# Substitutions in a minibinder against a Microcystis DUF7689 protein

The starting design is a helical minibinder of 81 residues that rests mainly on helices 1, 4 and 5. Its target is a DUF7689 domain-containing protein from Microcystis, possibly a single domain of it.

Target sequence: MCIVIINGDSHITSRRTPYYNSFAWAVNDQERWWFPDRFETEYWPAGIPRENTLSAFIDAYRTEHFEVCPIGDPNLEFSPNGFFVEKIAIYTINGSPSHACRQLNTGRWTSKIGVREDVRHEFVEHFIVEIEGIPDILNLGNRSIIMRRIHH

Starting design: MSEKEKPISEEYKEYIAEIVDLLYKLGGLSSEEREKYKDMLKNKPISLQEFKDELSEKHPALRYISAFQSFLRFVDKVLKN

Co-folded model of the target and the binder:
């Protein structure tokens, strides 16, 4: 079985795991799902609106010290002190967050596809996957923003 | 009595309707499917298990959408009690 990102090269990097989703994986949280559900089944940062909106997701990632990149540049970046500048990308469909991924210090990106494997891939503006056993392509959205933080 | 057999409570119906609307917004359901499932919630004494199974069986691609997986995890949590 394979997962193919139509607009980019990809490789599976983990076994299937139900313990986290793409939004949690974006901040390297492998212990829980991040989702703003009303009944609080999933983690969501305290004080952040539980809404399926881009602004709420931005605010959630701000609690992890990310800030919006105004230009939205997905290229590999290092600070003047030589620290890897961590970047994440948030994807949306019709304005609602649909997927997230994070940049690796090699300039490649990684994301979690549902409850399936983590994959290493190129950055793509339009996140489309083909999944064995699913007859149609799966649209995971268009890149809306990039956020970054400097590791301290 | 098993939670698997109980009709969905009114409080949960409101939440599930929000999930159905979100799945439509995210492209996982058509407009017709959205209205069908909202009507099903309103008009049938359907259980959480039955509703979960219906969506999962009829729409296998939904499992790759975090909102749907969060709904499945909510159902599992409720039914374990």
């Amino acid at each position: 079985m394979c997962i193919v990102i139509i607009n980019g090269d990809s490789h599976i990097t983990s076994r299937r795991t139900p313990y986290y989703n793409s939004f949690a994986w974006a901040v390297n949280d492998q212990e829980r799902w991040w989702f703003p559900d009303r009944f609080e089944t999933e983690y969501w940062p305290a004080g952040i609106p539980r809404e399926n909106t881009l602004s709420a997701f931005i605010d959630a990632y701000r609690t992890e010290h990310f800030e919006v990149c105004p230009i939205g540049d997905p290229n590999l970046e290092f600070s003047p002190n030589g620290f890897f500048v961590e970047k994440i990308a948030i994807y949306t469909i019709n304005g609602s967050p649909s997927h997230a991924c994070r940049q690796l210090n090699t300039g490649r990106w990684t994301s979690k596809i549902g409850v399936r494997e983590d994959v290493r891939h190129e950055f793509v503006e339009h996140f489309i996957v083909e999944i064995e056993g699913i007859p149609d392509i799966l649209n995971l959205g268009n890149r809306s923003i990039i956020m970054r933080r400097i590791h301290h | 009595m098993s939670e698997k057999e109980k009709p969905i409570s009114e409080e949960y119906k409101e939440y599930i309707a929000e999930i159905v609307d979100l799945l439509y917004k995210l492209g996982g359901l058509s407009s017709e499917e959205r209205e069908k499932y909202k009507d099903m919630l309103k008009n049938k004494p359907i259980s959480l298990q039955e509703f979960k199974d219906e969506l999962s069986e009829k729409h296998p691609a939904l499992r790759y959408i975090s909102a749907f997986q969060s709904f499945l995890r909510f159902v599992d949590k409720v039914l374990k009690n």

Helix 1 runs from the target's R38 and F39 to its N94, S96 and S98. Helix 4 places Y64 in a largely hydrophobic patch, while helix 5 covers the target's aromatic F23, W33, F35 and F39. All structures and outcomes here are computed predictions, with no laboratory measurement behind them. Each candidate is built from and compared with the parent, the best design so far.

## 1. K25->H/S66->M/A67->M

Binder K25 hydrogen-bonds to target N94 and S96. S66 rests on target F23 and F35, and A67 on F35. Carrying these substitutions, the modelled complex appears less stable than the parent's.

H25 keeps the backbone bond to target N94 but loses S96. M66 adds target N21 and W33, and M67 stays on F35. The extra packing may not repay the lost polar contact.

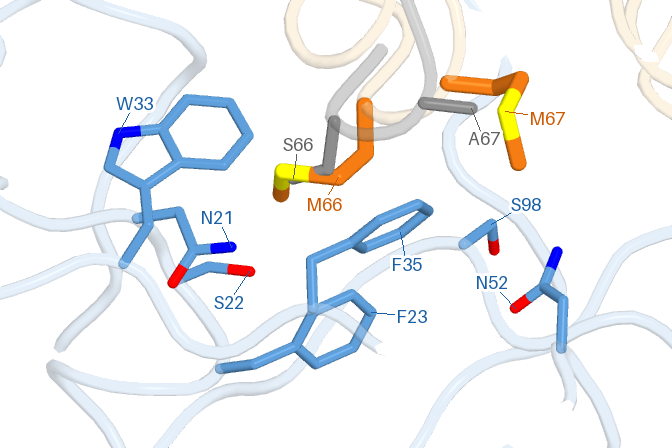
S66->M/A67->M near target F23, W33 and F35, with old side chains gray, new ones orange and target residues blue. In every panel, a dashed line is a polar contact in that particular model; the text counts only contacts that most of the models share.

## 2. L26->I/A61->R/K77->H

Binder L26 lies against target S96 and S98, A61 grazes I134 and L138, and K77 rests on T41. Put simply, the candidate is predicted to stick far less tightly.

I26 shifts to target I93, R61 bonds to the target's I137 backbone, and H77 retains T41. These contacts do not explain so large a drop.

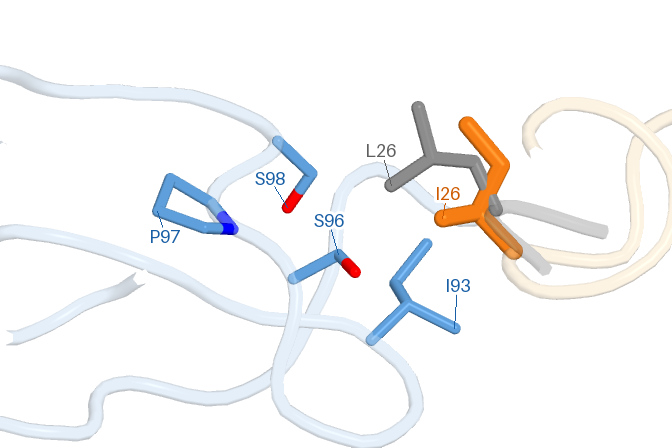
L26->I beside target I93, S96 and S98.

## 3. E14->D/Y64->W/R73->K

Binder E14 skims target R38, and Y64 contacts target I113, R116, I131, I134 and L138. R73 lies on target W33 and forms a salt bridge with E42. Compared with the parent, the candidate shows a loss of predicted affinity.

D14 has no steady partner and W64 loses target I134. K73 keeps both partners, though lysine may cover an indole ring less well than arginine's flat guanidinium does.

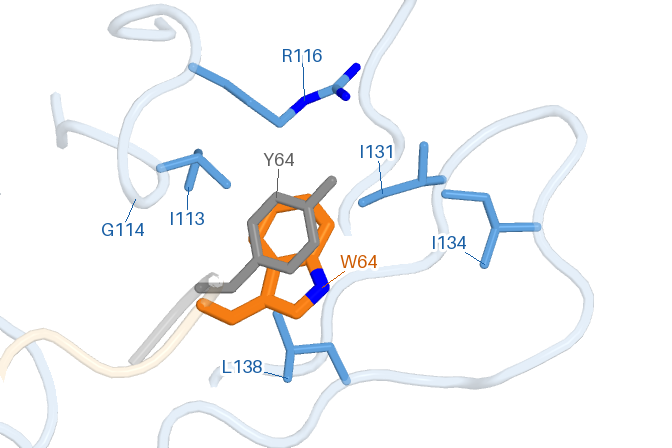
Y64->W among target I113, R116, I131, I134 and L138.

## 4. Y15->K/L22->F/L26->I

Along binder helix 1, Y15 touches target R38 and F39, L22 touches N52, and L26 touches S96 and S98. Predicted binding after these substitutions is about unchanged, and the parent stays.

K15 keeps both partners, F22 adds target S96, and I26 again moves to I93. Isoleucine is therefore tolerated here, perhaps because F22 covers the serine it leaves.

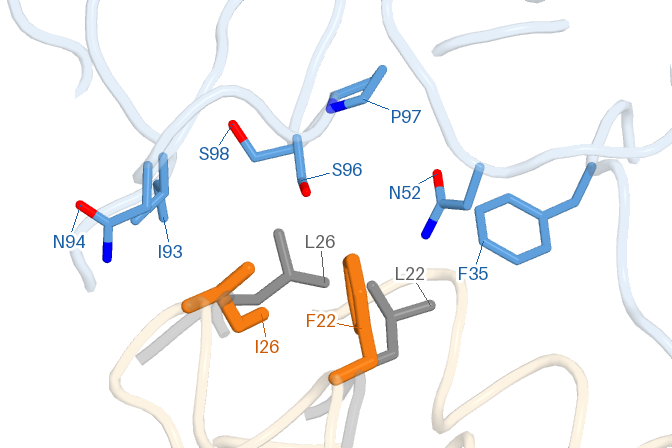
L22->F/L26->I near target N52, I93 and S96.

## 5. Y15->F/K25->E/L26->N

Binder Y15 sits on target R38 and F39, while K25 and L26 hold the target's N94 to S98 stretch. The substitutions are predicted to destabilize the complex greatly.

F15 trades target R38 for D37, E25 loses its hydrogen bonds, and N26 meets only I93. This end of helix 1 probably loses its anchorage.

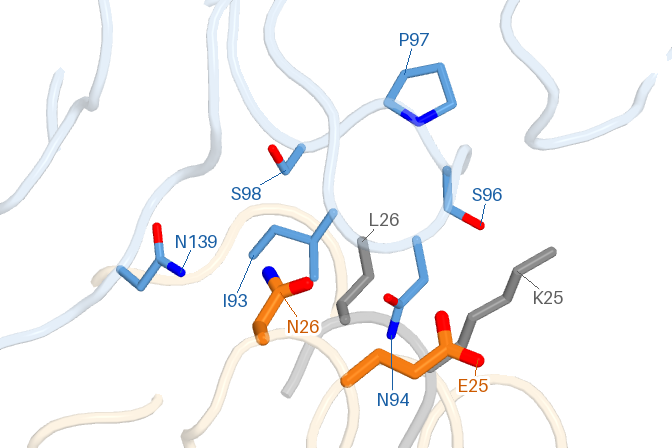
K25->E/L26->N facing target I93, N94 and S96.

## 6. E11->K/E14->S/S66->L

Binder E11 leans on target F39, E14 brushes R38, and S66 contacts F23 and F35. With these substitutions, the modelled complex appears about as stable as the parent's, which is retained.

K11 largely leaves target F39, S14 hydrogen-bonds to R38, and L66 touches only F23. The new bond may offset the reduced packing.

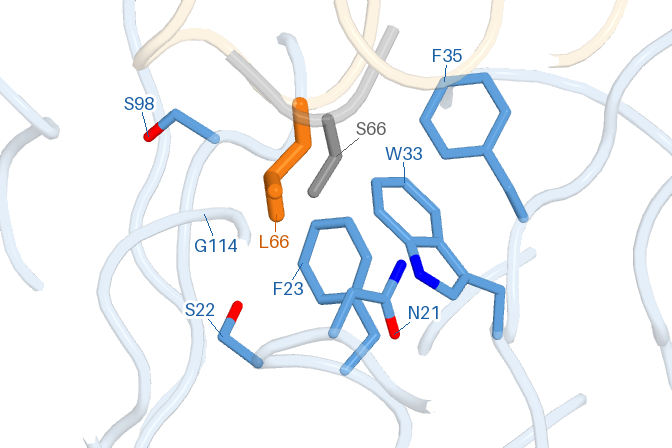
S66->L near target N21, F23 and F35.

## 7. K25->E/L26->Q/R73->S

Binder K25 and L26 share target S96, and R73 spans target W33 and E42. This candidate is expected to hold the target much less tightly.

E25 keeps only the backbone bond to target N94, while Q26 bonds to the P97 backbone. S73 still touches target W33 but offers E42 only a neutral hydrogen bond. Losing arginine's charge and reach plausibly matters, even though binder K77 now pairs with E42.

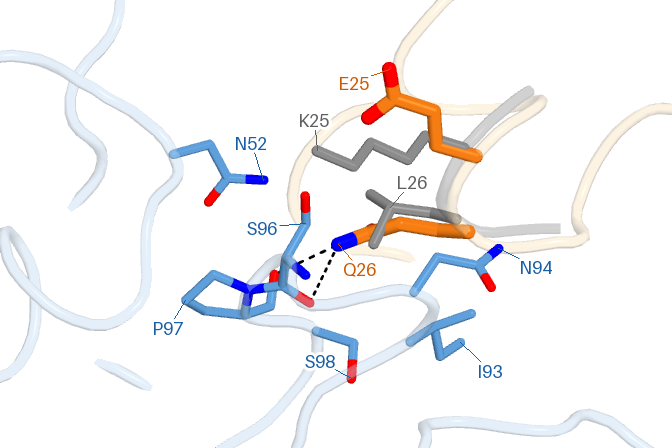
K25->E/L26->Q beside target N94, S96 and P97.

## 8. L26->N/Y64->E/S70->A

Binder L26 meets target S96 and S98, Y64 fills the hydrophobic patch beside target R116, and S70 lies on F35. Relative to the parent, computed affinity falls.

N26 hydrogen-bonds to target S96 as K25 loses that bond, and A70 stays on F35. E64 bonds to the target's V115 backbone but gives up I113 and I134. It forms no salt bridge with R116, so its charge may be poorly compensated in this pose.

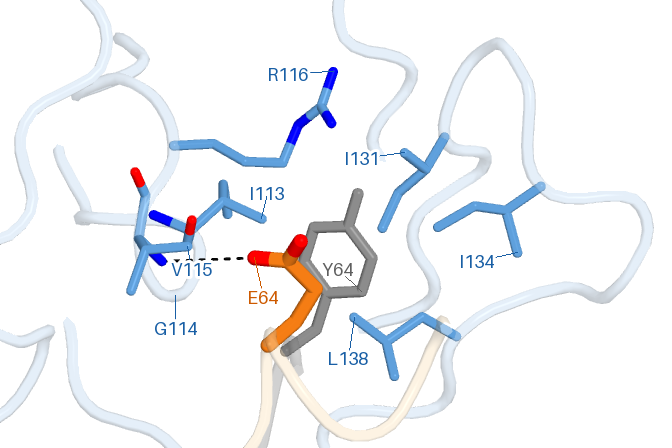
Y64->E near target V115, R116, I131 and L138.

## 9. A61->Y/Q69->V/R73->V

Binder A61 sits just off target I134 and L138. Q69 contacts target W33 and V115, and R73 contacts W33 and E42. Predicted binding after these substitutions is sharply reduced.

No reliable pose emerges, so new contacts are unknown. Valine cannot form a salt bridge, and both valines may be too short to cover target W33.

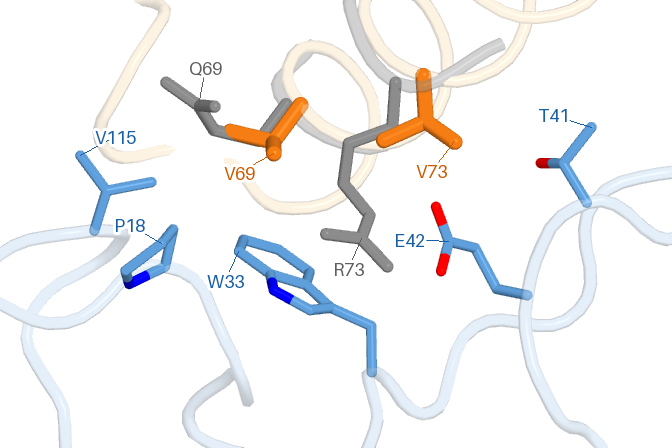
Q69->V/R73->V with target W33, E42 and V115.

## 10. S66->N/A67->I/K77->G

On binder helix 5, S66 touches target F23 and F35, A67 touches F35, and K77 touches T41. The predicted outcome is a destabilized complex.

N66 gains hydrogen bonds to target N21, S22 and the S98 backbone, while I67 stays on F35. G77 loses target T41, and glycine's poor helix propensity may help outweigh the added bonds.

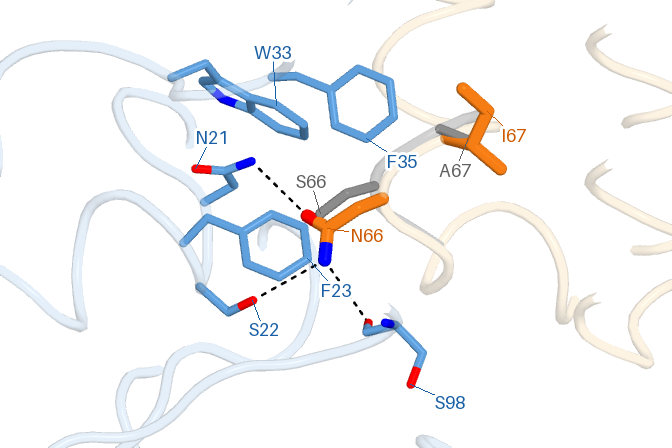
S66->N/A67->I near target N21, S22, F35 and S98.

## 11. K25->A/L26->F/A61->E

Binder K25 bonds to target N94 and S96, L26 adjoins S96 and S98, and A61 borders I134 and L138. So altered, the modelled complex appears far less stable.

The binder's placement is uncertain. Alanine removes the side-chain donor at 25, and the ring at 26 may crowd the target, but neither effect is isolated.

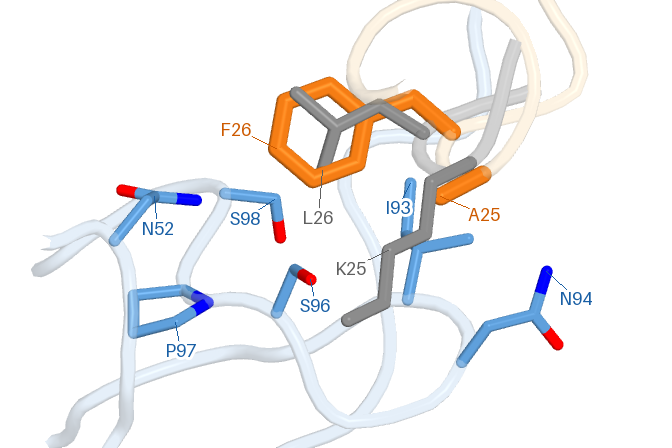
K25->A/L26->F with target N94, S96 and S98.

## 12. Y15->W/R63->Y/F74->R

Binder Y15 covers target R38 and F39, R63 grazes G114 and I134, and F74 rests on F39. This candidate is predicted to stick more tightly and becomes the parent.

W15 keeps both partners, Y63 remains peripheral, and R74 adds target T41. Binder S66 also gains a hydrogen bond to target N21. Broader packing around F39 may contribute, though no single substitution can be credited.

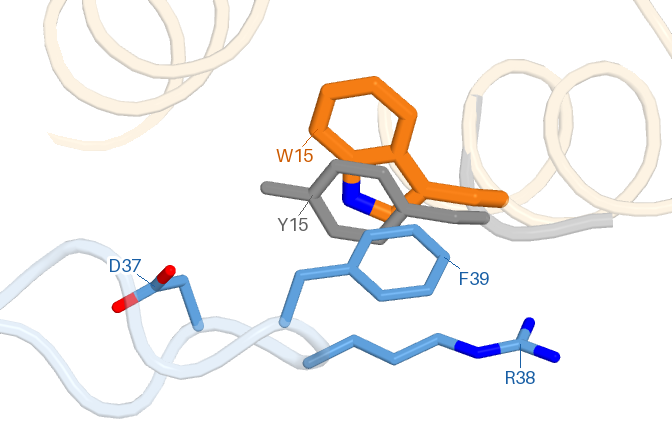
Y15->W against target D37, R38 and F39.

## 13. K25->R/S66->W/K77->W

In the new parent, K25 touches target N94 and S96, S66 sits by N21, F23 and F35, and K77 rests on T41. Against this parent, the candidate shows a large loss of predicted affinity.

It has no dependable pose. All three side chains grow, and tryptophan may exceed the room at 66.

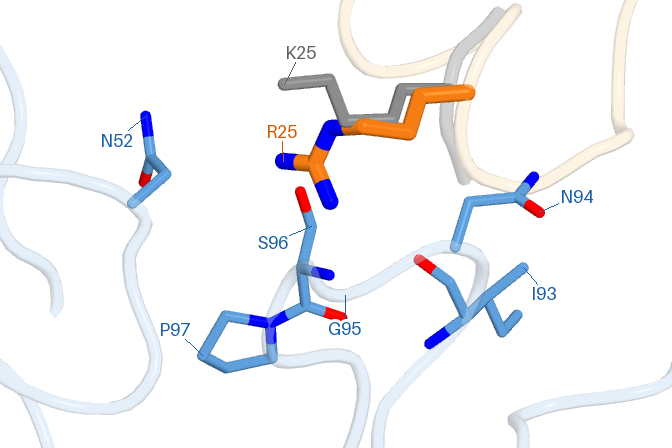
K25->R near target N94 and S96, with the candidate laid onto the parent's pose.

## 14. E11->N/L26->H/Y64->R

Binder E11 contacts target F39, and L26 contacts S96 and S98. Y64 occupies its hydrophobic patch and hydrogen-bonds to target R116. Computed binding after these substitutions is greatly reduced.

The docked arrangement is again unresolved. Arginine at 64 would bring positive charge toward target R116, a plausible source of repulsion.

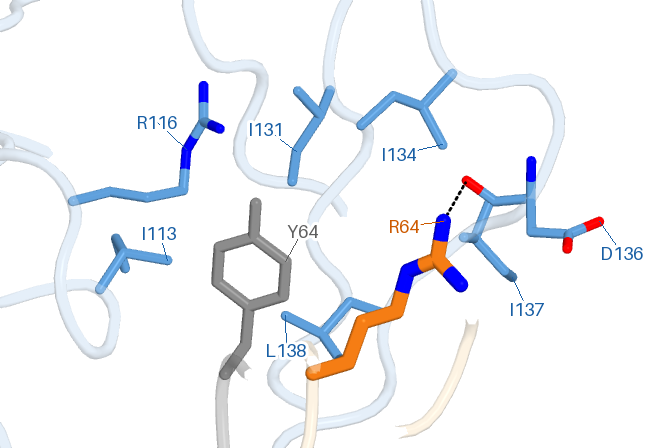
Y64->R with target R116, I131, I134 and L138.

## 15. W15->Y/Y63->R/S66->E

Binder W15 lies on target R38 and F39, Y63 skims G114, and S66 bonds to N21 beside F23 and F35. The substitutions are predicted to stabilize the complex, and all are carried forward.

The first two restore starting residues: Y15 keeps the same partners, and R63 sits near the like-charged target R116. E66 hydrogen-bonds to target N21 and to both the side chain and backbone of S22. This network probably drives the gain, since S22 begins a target helix, where backbone amides suit a carboxylate.

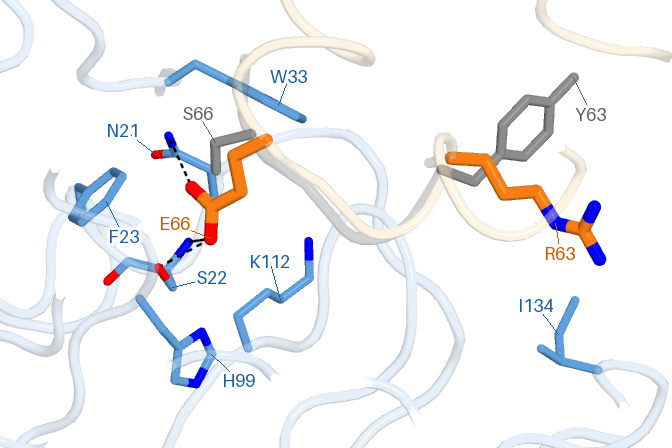
Y63->R/S66->E near target N21, S22, F23 and I134.

## 16. P45->S/Y64->E/R74->F

Binder P45, in a loop, has no steady target contact. Y64 bonds to target R116 and touches I131, I134 and L138, while R74 lies on F39. Carrying these substitutions, the modelled complex appears more stable and becomes the parent.

S45 stays clear of the target, and the restored F74 rests on target F39. E64 now forms a salt bridge with target R116 while touching I134 and L138. That pairing, absent in candidate 8, may explain the different result, although the other residues differ too.

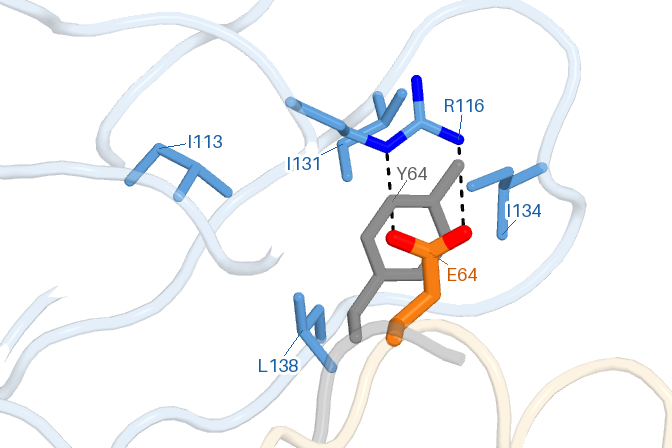
Y64->E beside target R116, I134 and L138.

## 17. Q69->M/R73->S/F74->M

Binder Q69 touches target W33 and V115, R73 holds W33 and E42, and F74 meets F39. Put simply, the candidate is expected to stick far less tightly.

M69 keeps both partners and M74 adds target T41. S73 leaves target W33 and reduces the E42 salt bridge to a hydrogen bond, the likeliest cause given candidates 7 and 9.

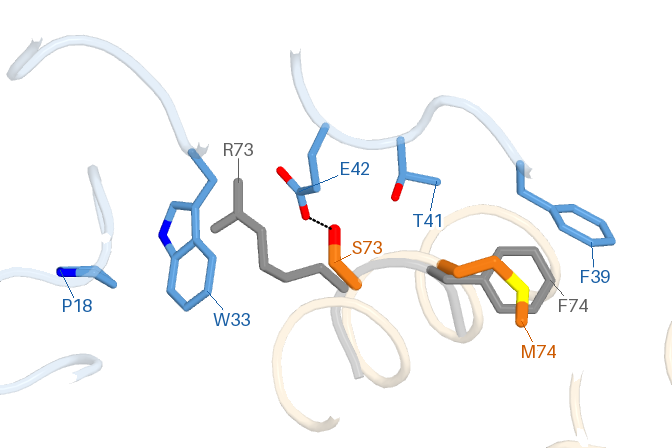
R73->S/F74->M near target W33, F39 and E42.

## The best design and what the target favors

Candidate 16 is the best overall, differing from the start by P45->S/Y64->E/S66->E. Its modelled interface is confident, and its predicted binding is far better than the start's.

Final design: MSEKEKPISEEYKEYIAEIVDLLYKLGGLSSEEREKYKDMLKNKSISLQEFKDELSEKHPALREIEAFQSFLRFVDKVLKN

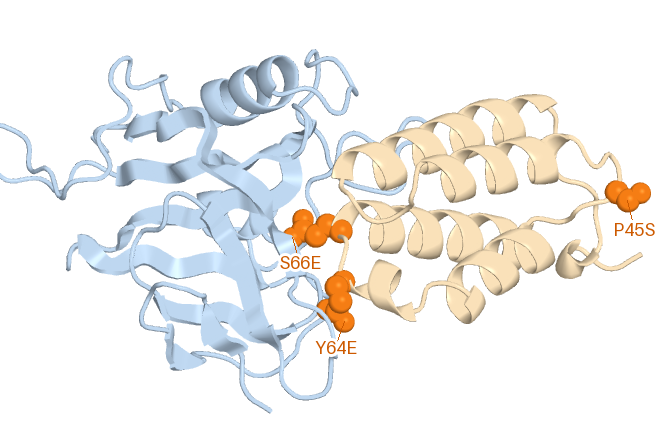
The final complex, with the target pale blue, the binder pale orange and side chains that differ from the start as orange spheres.

The predictions favor glutamate at binder position 66, bonded to target N21 and S22, and arginine at 73, spanning target W33 and E42. Glutamate at 64 is favored when it pairs with target R116. Around these, binder Y15 and F74 pack on target F39, although both positions accept other long side chains. Small residues at 67 and 70 lie on target F35, Q69 covers W33, and E14 and E18 pair with R38.

The predictions also favor keeping binder K25 and L26 against the target's N94 to S98 stretch, with isoleucine at 26 tolerated in one setting. They disfavor short residues at 73, arginine at 64, tryptophan at 66, polar or aromatic residues at 26, and larger residues at 61. Because every candidate combines substitutions, these preferences remain inferences.